The starting design is a 90-residue helical minibinder that lays its second and third helices against a largely helical site on an OmpH family outer membrane protein from Pseudomonadota. All structures and outcomes described here are computed predictions, untested by experiment.

Target sequence: MKVKNILSSIAVVATLVGGGMSLSMADVYAAEAALPAPVIGVVDIQKILADLPVTKEIQKQLEDLRKSFATEVGKYEAELRKADKSLAEAQKKLSETEFAKKRTAFENRIGEVQKIVETRKAQLDKALSGAMEKVNAKVMEAISEVAKSKGLNLVLFPMSVAYSAETLDISKEVSEIVKKTLTNVKIDMSEK

Starting binder sequence: DDDDDFDLVRRIRRFLRSKLDAFRDAYENADDDDKDEIKDIFFILKFQQFFFFSQFFNRRGASRRVRRLFKRVFIDVFDDYLDIIADDDD

In silico complex, binder last:
């Protein structure tokens, strides 16, 4: 018969009268513990990103920012090279005290330039990170929207499956949503 | 658990560096016409990798410290890619 461990003693008492205790418990377990059947989609992030016009826009902006940064660094390097030559020539003409003063100013300028370059690189890195995070967020939002509208409860990457029918592929539908929601990504070097 | 996740970030760094080396070889040996295609493919691959690894650490409940280190590692490799491209423009 029945019954039952001490944790279910109230439930046992309530159902003993009916004589269908195991049926009642099965009904409760079926209602509470049942997992839904899997409804699976497959999404190819590479295919989505390749289909987005904004991917090329971001690529161009990042390349331009990196080139601008390289040009700025080159200007500072040329300044320091010229100052180094000037210092070498001054050693021939200046008193030891005046030369030491000029050398100290040059060393201070090197330190200033190093700080400027480090700040610019940090700004570039943050702009790059921000662009990637924005794209990532919008793609994930679109995947979630498609999954909700189609009743999917699992979405997989192609590398996780050896085979999937084409009807499971939601990449095109996700791409169409991202095209509408991710526009005019401006990569901004002003930073926080 | 952070120790395990830091080890995963180091393994991901080696993976990303290996892919950058393959890019450099393919890019530097390519004809001018093919260089743009190789560049575009690798750029898309970087965004795919960032999405994948970000979700990987998110779903395993990685700490903010681990996720910050991953982003730093990823950006450093991406900067080197941009340097390779910038050097070729001259």
């Amino acid at each position: 018969m029945k019954v039952k461990n001490i944790l279910s003693s109230i439930a046992v008492v309530a159902t003993l009268v009916g004589g269908g205790m195991s049926l009642s418990m099965a009904d409760v377990y079926a209602a509470e513990a049942a997992l839904p059947a899997p409804v699976i989609g497959v999404v190819d992030i590479q295919k989505i990103l390749a289909d987005l016009p904004v991917t090329k826009e971001i690529q161009k902006q990042l390349e331009d920012l990196r080139k601008s940064f390289a040009t700025e660094v080159g200007k500072y390097e040329a300044e320091l090279r010229k100052a180094d030559k000037s210092l070498a020539e001054a050693q021939k003409k200046l008193s030891e005290t005046e030369f030491a003063k000029k050398r100290t100013a040059f060393e201070n300028r090197i330190g200033e330039v190093q700080k400027i370059v480090e700040t610019r690189k940090a700004q570039l890195d943050k702009a790059l990170s921000g662009a990637m995070e924005k794209v990532n967020a919008k793609v994930m939002e679109a995947i979630s929207e498609v999954a909700k509208s189609k009743g999917l409860n699992l979405v997989l990457f192609p590398m996780s499956v050896a085979y999937s029918a084409e009807t499971l592929d939601i990449s095109k539908e996700v791409s169409e949503i991202v095209k509408k929601t991710l526009t005019n990504v401006k990569i901004d070097m002003s930073e926080k | 658990d952070d120790d395990d996740d830091f080890d995963l970030v180091r393994r991901i760094r080696r993976f990303l560096r290996s892919k950058l080396d393959a890019f450099r070889d393919a890019y530097e040996n390519a004809d001018d016409d093919d260089k743009d295609e190789i560049k575009d493919i690798f750029f898309i691959l970087k965004f795919q990798q960032f999405f994948f690894f970000s979700q990987f650490f998110n779903r395993r409940g990685a700490s903010r410290r681990v996720r910050r280190l991953f982003k730093r590692v990823f950006i450093d490799v991406f900067d080197d890619y941009l340097d390779i491209i910038a050097d070729d423009d001259d």

Binder helix 2 presents a row of phenylalanines, at positions 43, 47, 50, 51 and 52, to a surface running from target Leu62 past Met132 to Phe157. From helix 3, binder Phe74, Ile75 and Phe78 converge on target Met132. Salt bridges flank these contacts, including binder Lys39 with target Glu63 and binder Asp83 with target Arg66. This design is the first lead.

## Round 1

If we introduce Gln55 to Arg and Ile75 to Leu, what we see is looser predicted binding. Binder position 55 only grazes target Met140 with either side chain. Leu75 keeps target Asp125, Leu128 and Ser129 but loses Met132, perhaps because it branches differently, while binder Phe51 and Phe52 both lose target Phe157.

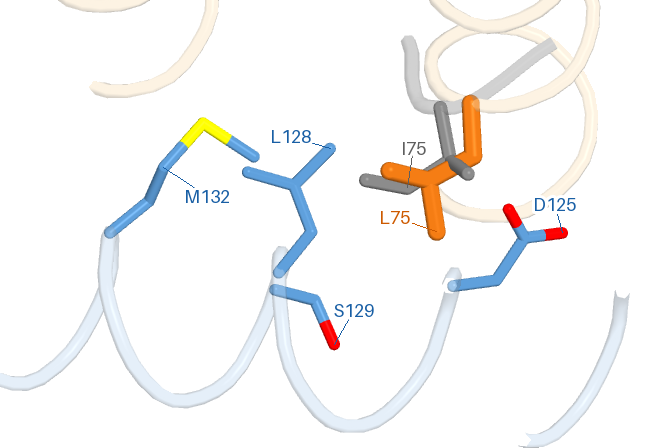
Ile75 to Leu, with the old side chain gray, the new one orange, and target Asp125, Leu128, Ser129 and Met132 blue. Dashes in these pictures mark polar contacts in a single prediction; the text goes by what most predictions agree on, which may be fewer bonds.

## Round 2

When it comes to Asp40 to Ala, Phe47 to Tyr and Ile75 to Asp, modelled binding gets much worse. The variant cannot be placed reliably, so only the old contacts offer clues. Ala40 cannot form the salt bridge to target Lys56, Tyr47 would bring a hydroxyl toward nonpolar target Met132 and Val135, and Asp75 could repel target Asp125.

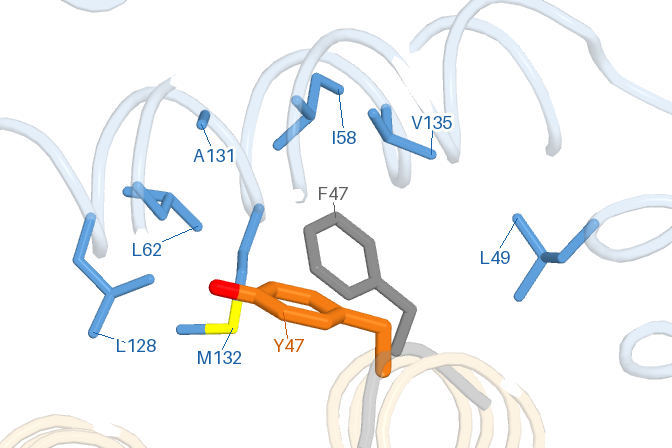
Phe47 to Tyr, overlaid on the earlier pose, near target Leu128, Met132 and Val135.

## Round 3

In terms of binding the target, Phe52 to Ile with Phe78 to Met is predicted to make the binder superior to the current lead. Ile52 keeps target Phe157 but releases Met159, and Met78 keeps target Leu128 but releases Met132. The smaller side chains may let the helices settle better, since binder Arg72 gains a salt bridge to target Asp125 and binder Tyr81 a hydrogen bond to target Gln59. Both mutations are carried forward.

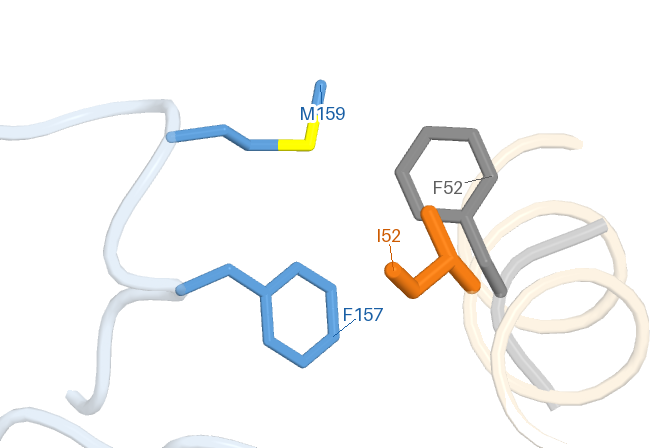
Phe52 to Ile beside target Phe157 and Met159.

## Round 4

Predicted affinity for the variant with Lys39 to Tyr, Gln48 to Asn and Tyr81 to Asp falls sharply. Tyr39 trades a salt bridge with target Glu63 for a hydrogen bond to target Arg66, the shorter Asn48 loses target Ile45, and Asp81 drops the bond to target Gln59. The binder shifts, plausibly because several anchors go at once.

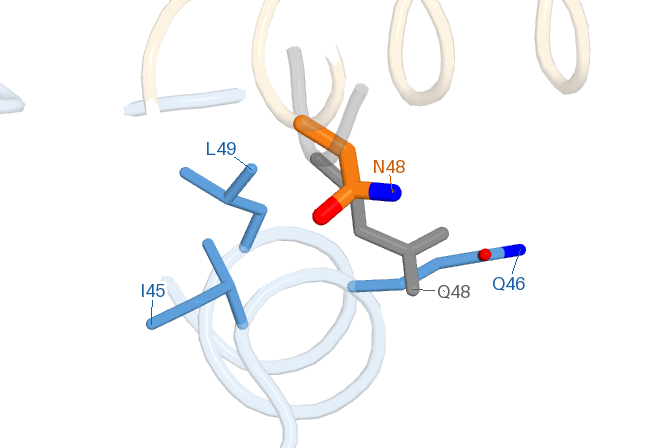
Gln48 to Asn beside target Ile45, Gln46 and Leu49.

## Round 5

If we introduce Ile44 to Leu, Phe51 to Ile and Ile85 to Arg, we can expect looser binding. Leu44 exchanges target Gln46 for Thr55, and Arg85 gains a salt bridge to target Glu63. Ile51 picks up target Leu49 but misses Met140, Ile143 and Phe157, and losing the ring's reach may outweigh the new charge pair.

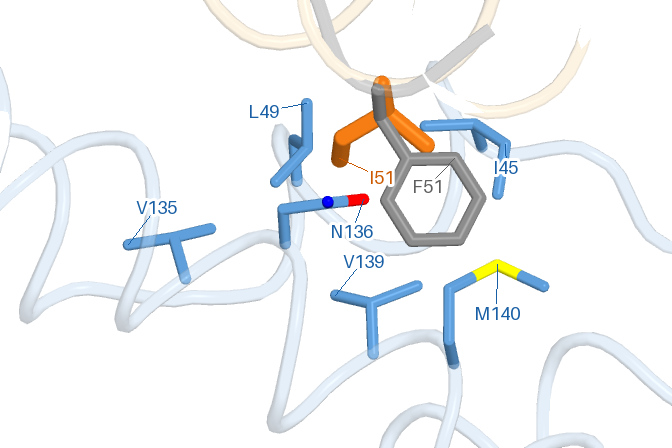
Phe51 to Ile, with the old binder overlaid on the new pose, near target Ile45, Val139 and Met140.

## Round 6

With Leu20 to Phe, Ile52 to Phe and Met78 to Phe, computed binding gets worse. Binder position 20 makes no lasting target contact in either form, and the other two mutations restore the starting residues. Phe52 still meets target Phe157, and Phe78 moves from target Leu128 to Leu62 and Met132. The binder shifts and loses the polar links of its Arg72 and Tyr81, consistent with the pair of rings fitting less well.

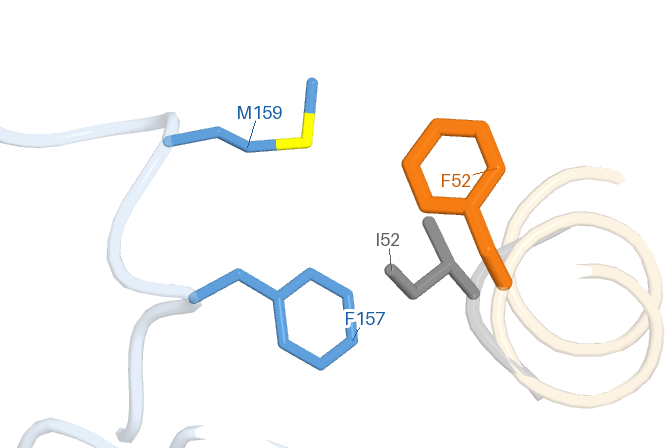
Ile52 to Phe beside target Phe157 and Met159.

## Round 7

Together, Phe50 to Tyr, Gln55 to Phe and Met78 to Tyr are predicted to make the binder far inferior to the current lead. Tyr50 hydrogen-bonds to target Glu133 but leaves Asn136, Phe55 rests against target Met140 and Phe157, and Tyr78 adds target Leu62. Binder Arg72 loses its salt bridge, but the contacts do not readily explain so large a decline.

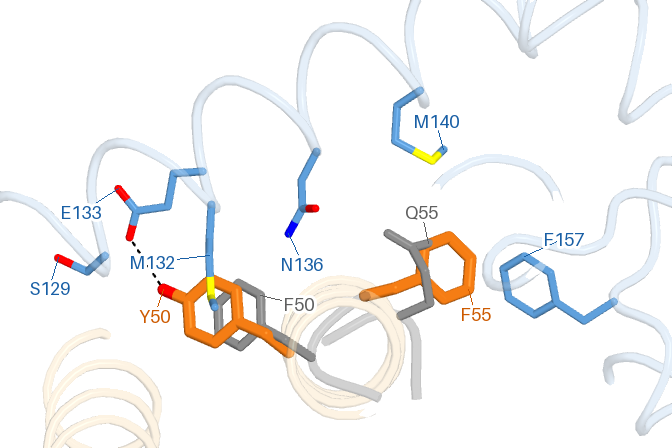
Phe50 to Tyr and Gln55 to Phe near target Met132, Glu133, Met140 and Phe157.

## Round 8

Predicted affinity for the variant with Ile44 to Glu, Leu45 to Asn and Phe50 to Gln goes down steeply. Glu44 retains target Ala50 but loses Gln46 and Leu49. Asn45 and Gln50 hydrogen-bond to target Gln46 and Asn136 respectively, yet the pose changes and binder Phe51 loses target Val139 and Ile143. The new polar bonds apparently cannot repay the lost hydrophobic burial.

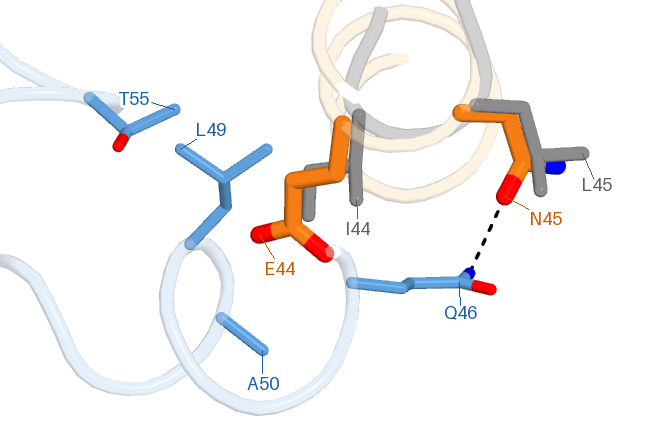
Ile44 to Glu and Leu45 to Asn beside target Gln46, Leu49 and Ala50.

## Round 9

If we introduce Phe43 to Leu, Lys71 to Met and Leu82 to Phe, we see roughly steady predicted binding, and the current lead stands. Leu43 loses target Ile58 and Leu62, Met71 replaces a salt bridge to target Glu133 with uncharged contact, and Phe82 keeps leucine's partners. A new salt bridge from binder Asp79 to target Arg66 may help offset the losses.

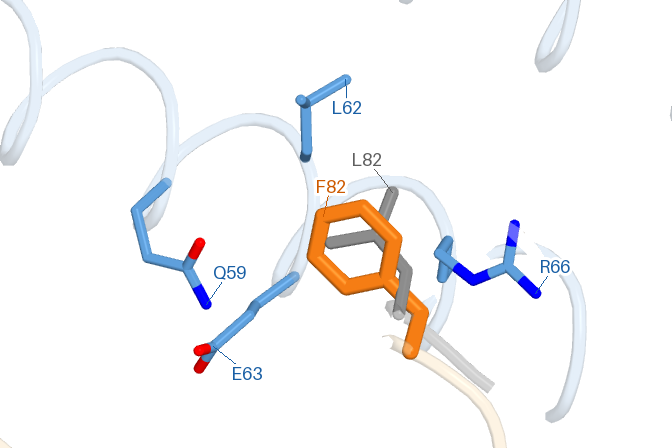
Leu82 to Phe beside target Leu62, Glu63 and Arg66.

## Round 10

When it comes to Ile75 to Val and Ala86 to Trp, modelled binding gets worse. Val75 adds target Leu128, and the bulky Trp86 lies against target Lys67 and Ala70. The cost may be electrostatic, because target Asp125 loses its pairing with binder Arg72 and instead has the like-charged binder Asp76 nearby.

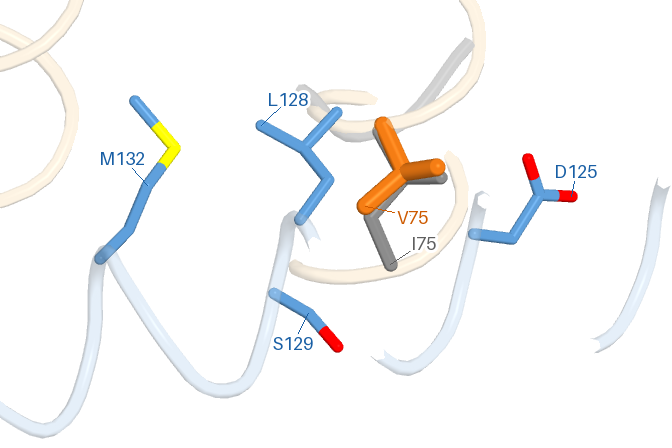
Ile75 to Val beside target Asp125, Leu128 and Ser129.

## Round 11

In terms of binding, Phe43 to Val, Phe50 to Leu and Leu82 to Phe are expected to leave the binder about level with the current lead, which is retained. Val43 keeps only target Gln59 and Leu50 only target Met132, while Phe82 again keeps leucine's partners. Binder Phe47 may compensate, gaining target Leu49 and Thr55 and a backbone hydrogen bond to target Asn136.

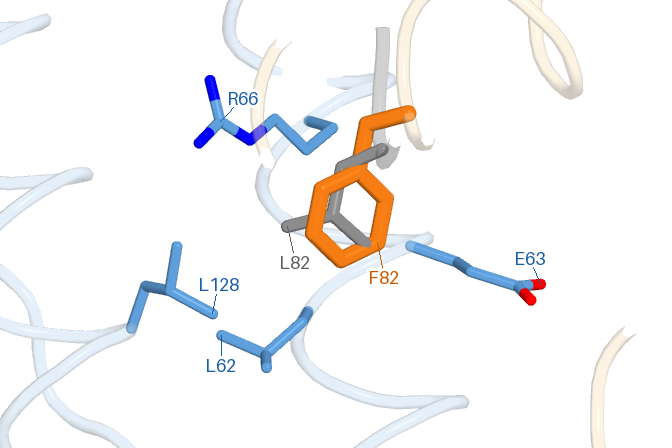
Leu82 to Phe among target Leu62, Glu63, Arg66 and Leu128.

## Round 12

Predicted affinity for the variant with Asp40 to Val, Gln48 to Asn and Asp79 to Glu goes up, and all three mutations join the current lead. Val40 gives up its polar bonds to lean on target Lys56, and Asn48 hydrogen-bonds to the backbone of target Gln46. The longer Glu79 loses the salt bridge to target Lys121 but reaches Leu128. No single mutation can be credited, although Asn48 now seems unlikely to explain round 4 by itself.

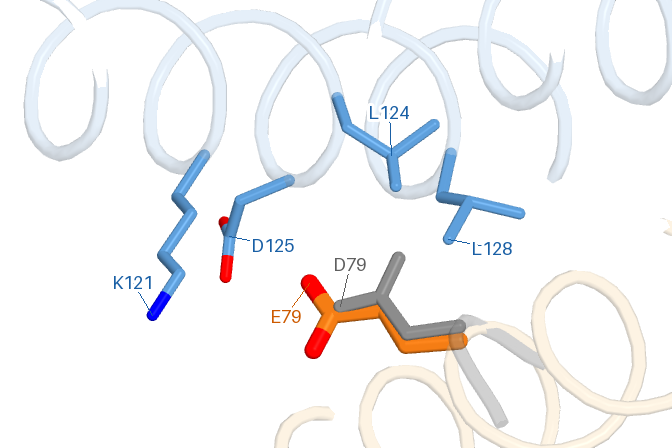
Asp79 to Glu beside target Lys121, Asp125 and Leu128.

## Round 13

If we introduce Lys71 to Asn, Met78 to Val and Leu82 to Asp, we can expect much looser binding. Asn71 forfeits the bonds to target Ser129 and Glu133, and Val78 scarcely reaches target Leu128. Asp82 pairs with target Arg66 but abandons Leu62, Glu63 and Leu128. Together these changes probably undo much of the grip of binder helix 3.

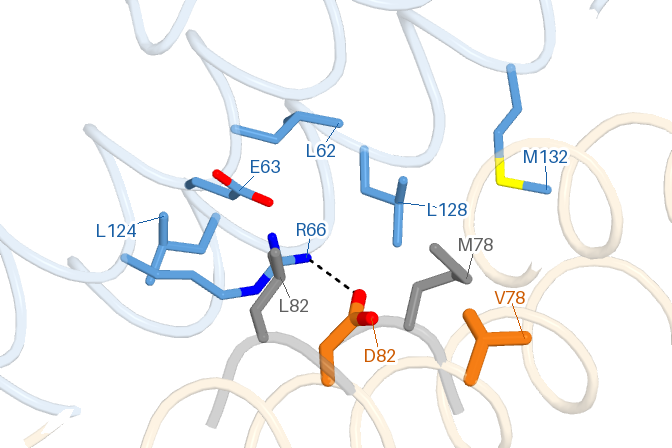
Leu82 to Asp and Met78 to Val near target Leu62, Arg66 and Leu128.

## Round 14

With Phe51 to Leu, Glu79 to Arg and Leu82 to Lys, computed binding gets far worse, and no dependable arrangement of the complex emerges. Leu51 may underfill the site around target Val139, Met140 and Ile143. Arg79 reverses a charge near target Asp125, and Lys82 would put a positive charge beside target Leu62 and Arg66.

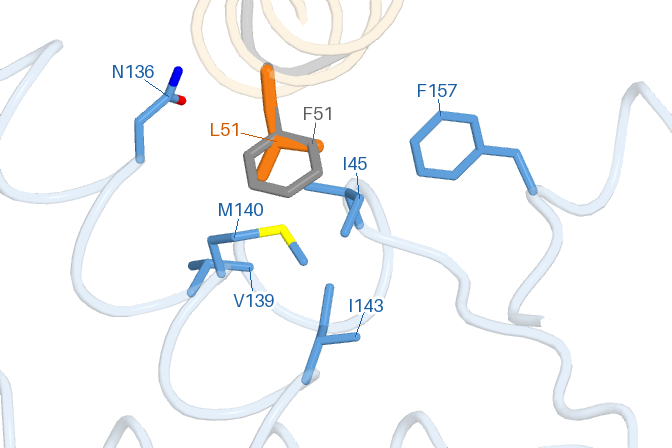
Phe51 to Leu, overlaid on the earlier pose, near target Val139, Met140 and Ile143.

## Round 15

Met78 to Pro with Glu79 to Gln is predicted to make the binder greatly inferior to the current lead. Both original residues touch target Leu128, but the variant's placement is uncertain. Proline lacks the backbone amide hydrogen that a helix uses and may distort binder helix 3, though its effect cannot be separated from that of Gln79.

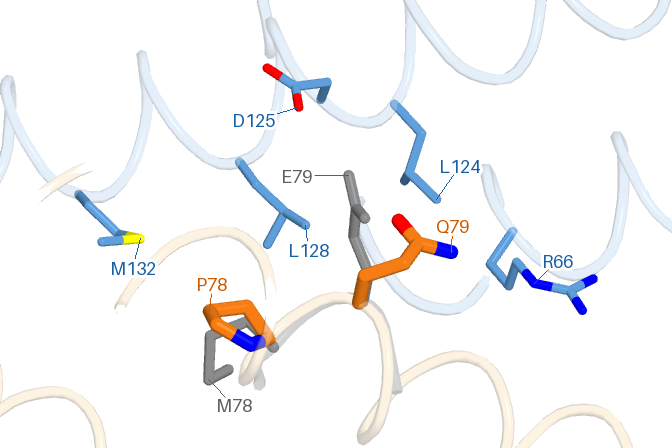
Met78 to Pro and Glu79 to Gln, overlaid on the earlier pose, near target Asp125 and Leu128.

## Round 16

Predicted affinity for the variant with Phe51 to His and Phe74 to Trp drops heavily, again without a trustworthy structure. His51 would bring a polar ring among target Ile45, Val139 and Ile143, while Trp74 could crowd target Met132. Either or both may be responsible.

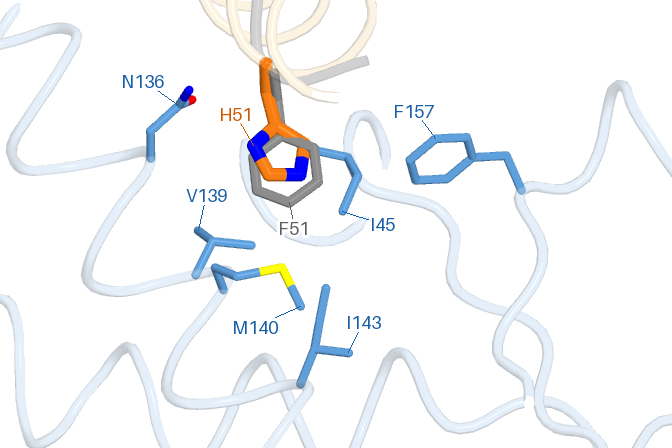
Phe51 to His, overlaid on the earlier pose, near target Ile45, Val139 and Ile143.

## Round 17

If we introduce Leu45 to Phe and Ile52 to Val, what we see is looser predicted binding. Phe45 touches target Gln46 just as leucine does, whereas the shorter Val52 keeps target Phe157 but loses Met159. Binder Glu79 and Leu82 also slip off target Leu128, suggesting a poorer fit in both helices.

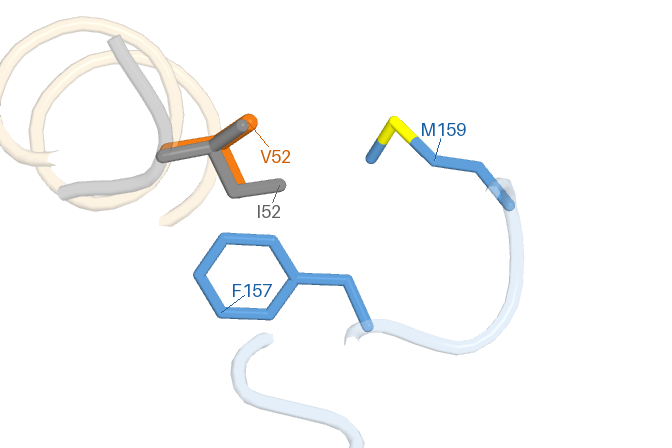
Ile52 to Val beside target Phe157 and Met159.

## The resulting design

The best design overall comes from round 12 and is predicted to bind far better than the start. It carries Phe52 to Ile and Phe78 to Met from round 3, together with Asp40 to Val, Gln48 to Asn and Asp79 to Glu.

Final binder sequence: DDDDDFDLVRRIRRFLRSKLDAFRDAYENADDDDKDEIKVIFFILKFNQFFIFSQFFNRRGASRRVRRLFKRVFIDVMEDYLDIIADDDD

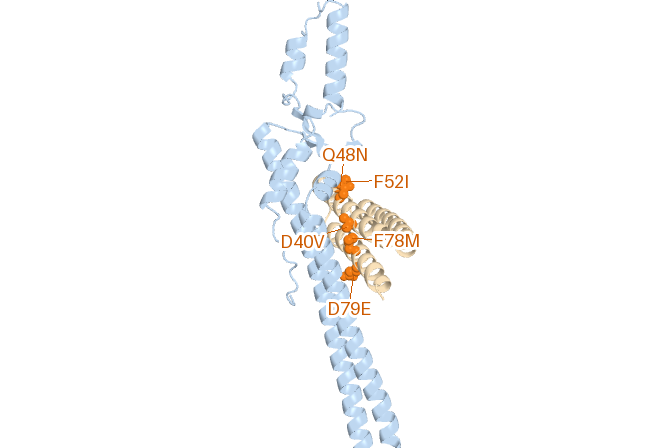
The final complex, with the target pale blue, the binder pale orange, and side chains that differ from the start as orange spheres.

Because every round combines mutations, preferences at single positions remain inferences. On binder helix 2, the predictions favor a hydrophobic face, with Phe47 against target Met132 and Val135, and Phe51 among target Ile45, Val139, Met140, Ile143 and Phe157. Every variant replacing either ring fares worse. Medium-sized nonpolar residues suit binder positions 44, 45 and 52, while positions 43 and 50 tolerate smaller nonpolar side chains, at least alongside Phe82. Binder Val40 and Asn48 fit against target Lys56 and Gln46 respectively.

On binder helix 3, the predictions favor Ile75, a flexible Met78 against target Leu128, and leucine or phenylalanine at position 82 near target Leu62. Around these, the best design pairs binder Lys71, Arg72 and Asp83 with target Glu133, Asp125 and Arg66 respectively, and bonds binder Tyr81 to target Gln59. The predictions disfavor polar or charged substitutions in the binder's hydrophobic face, proline within helix 3, and aromatic bulk or a side chain as short as valine at positions 52 and 78.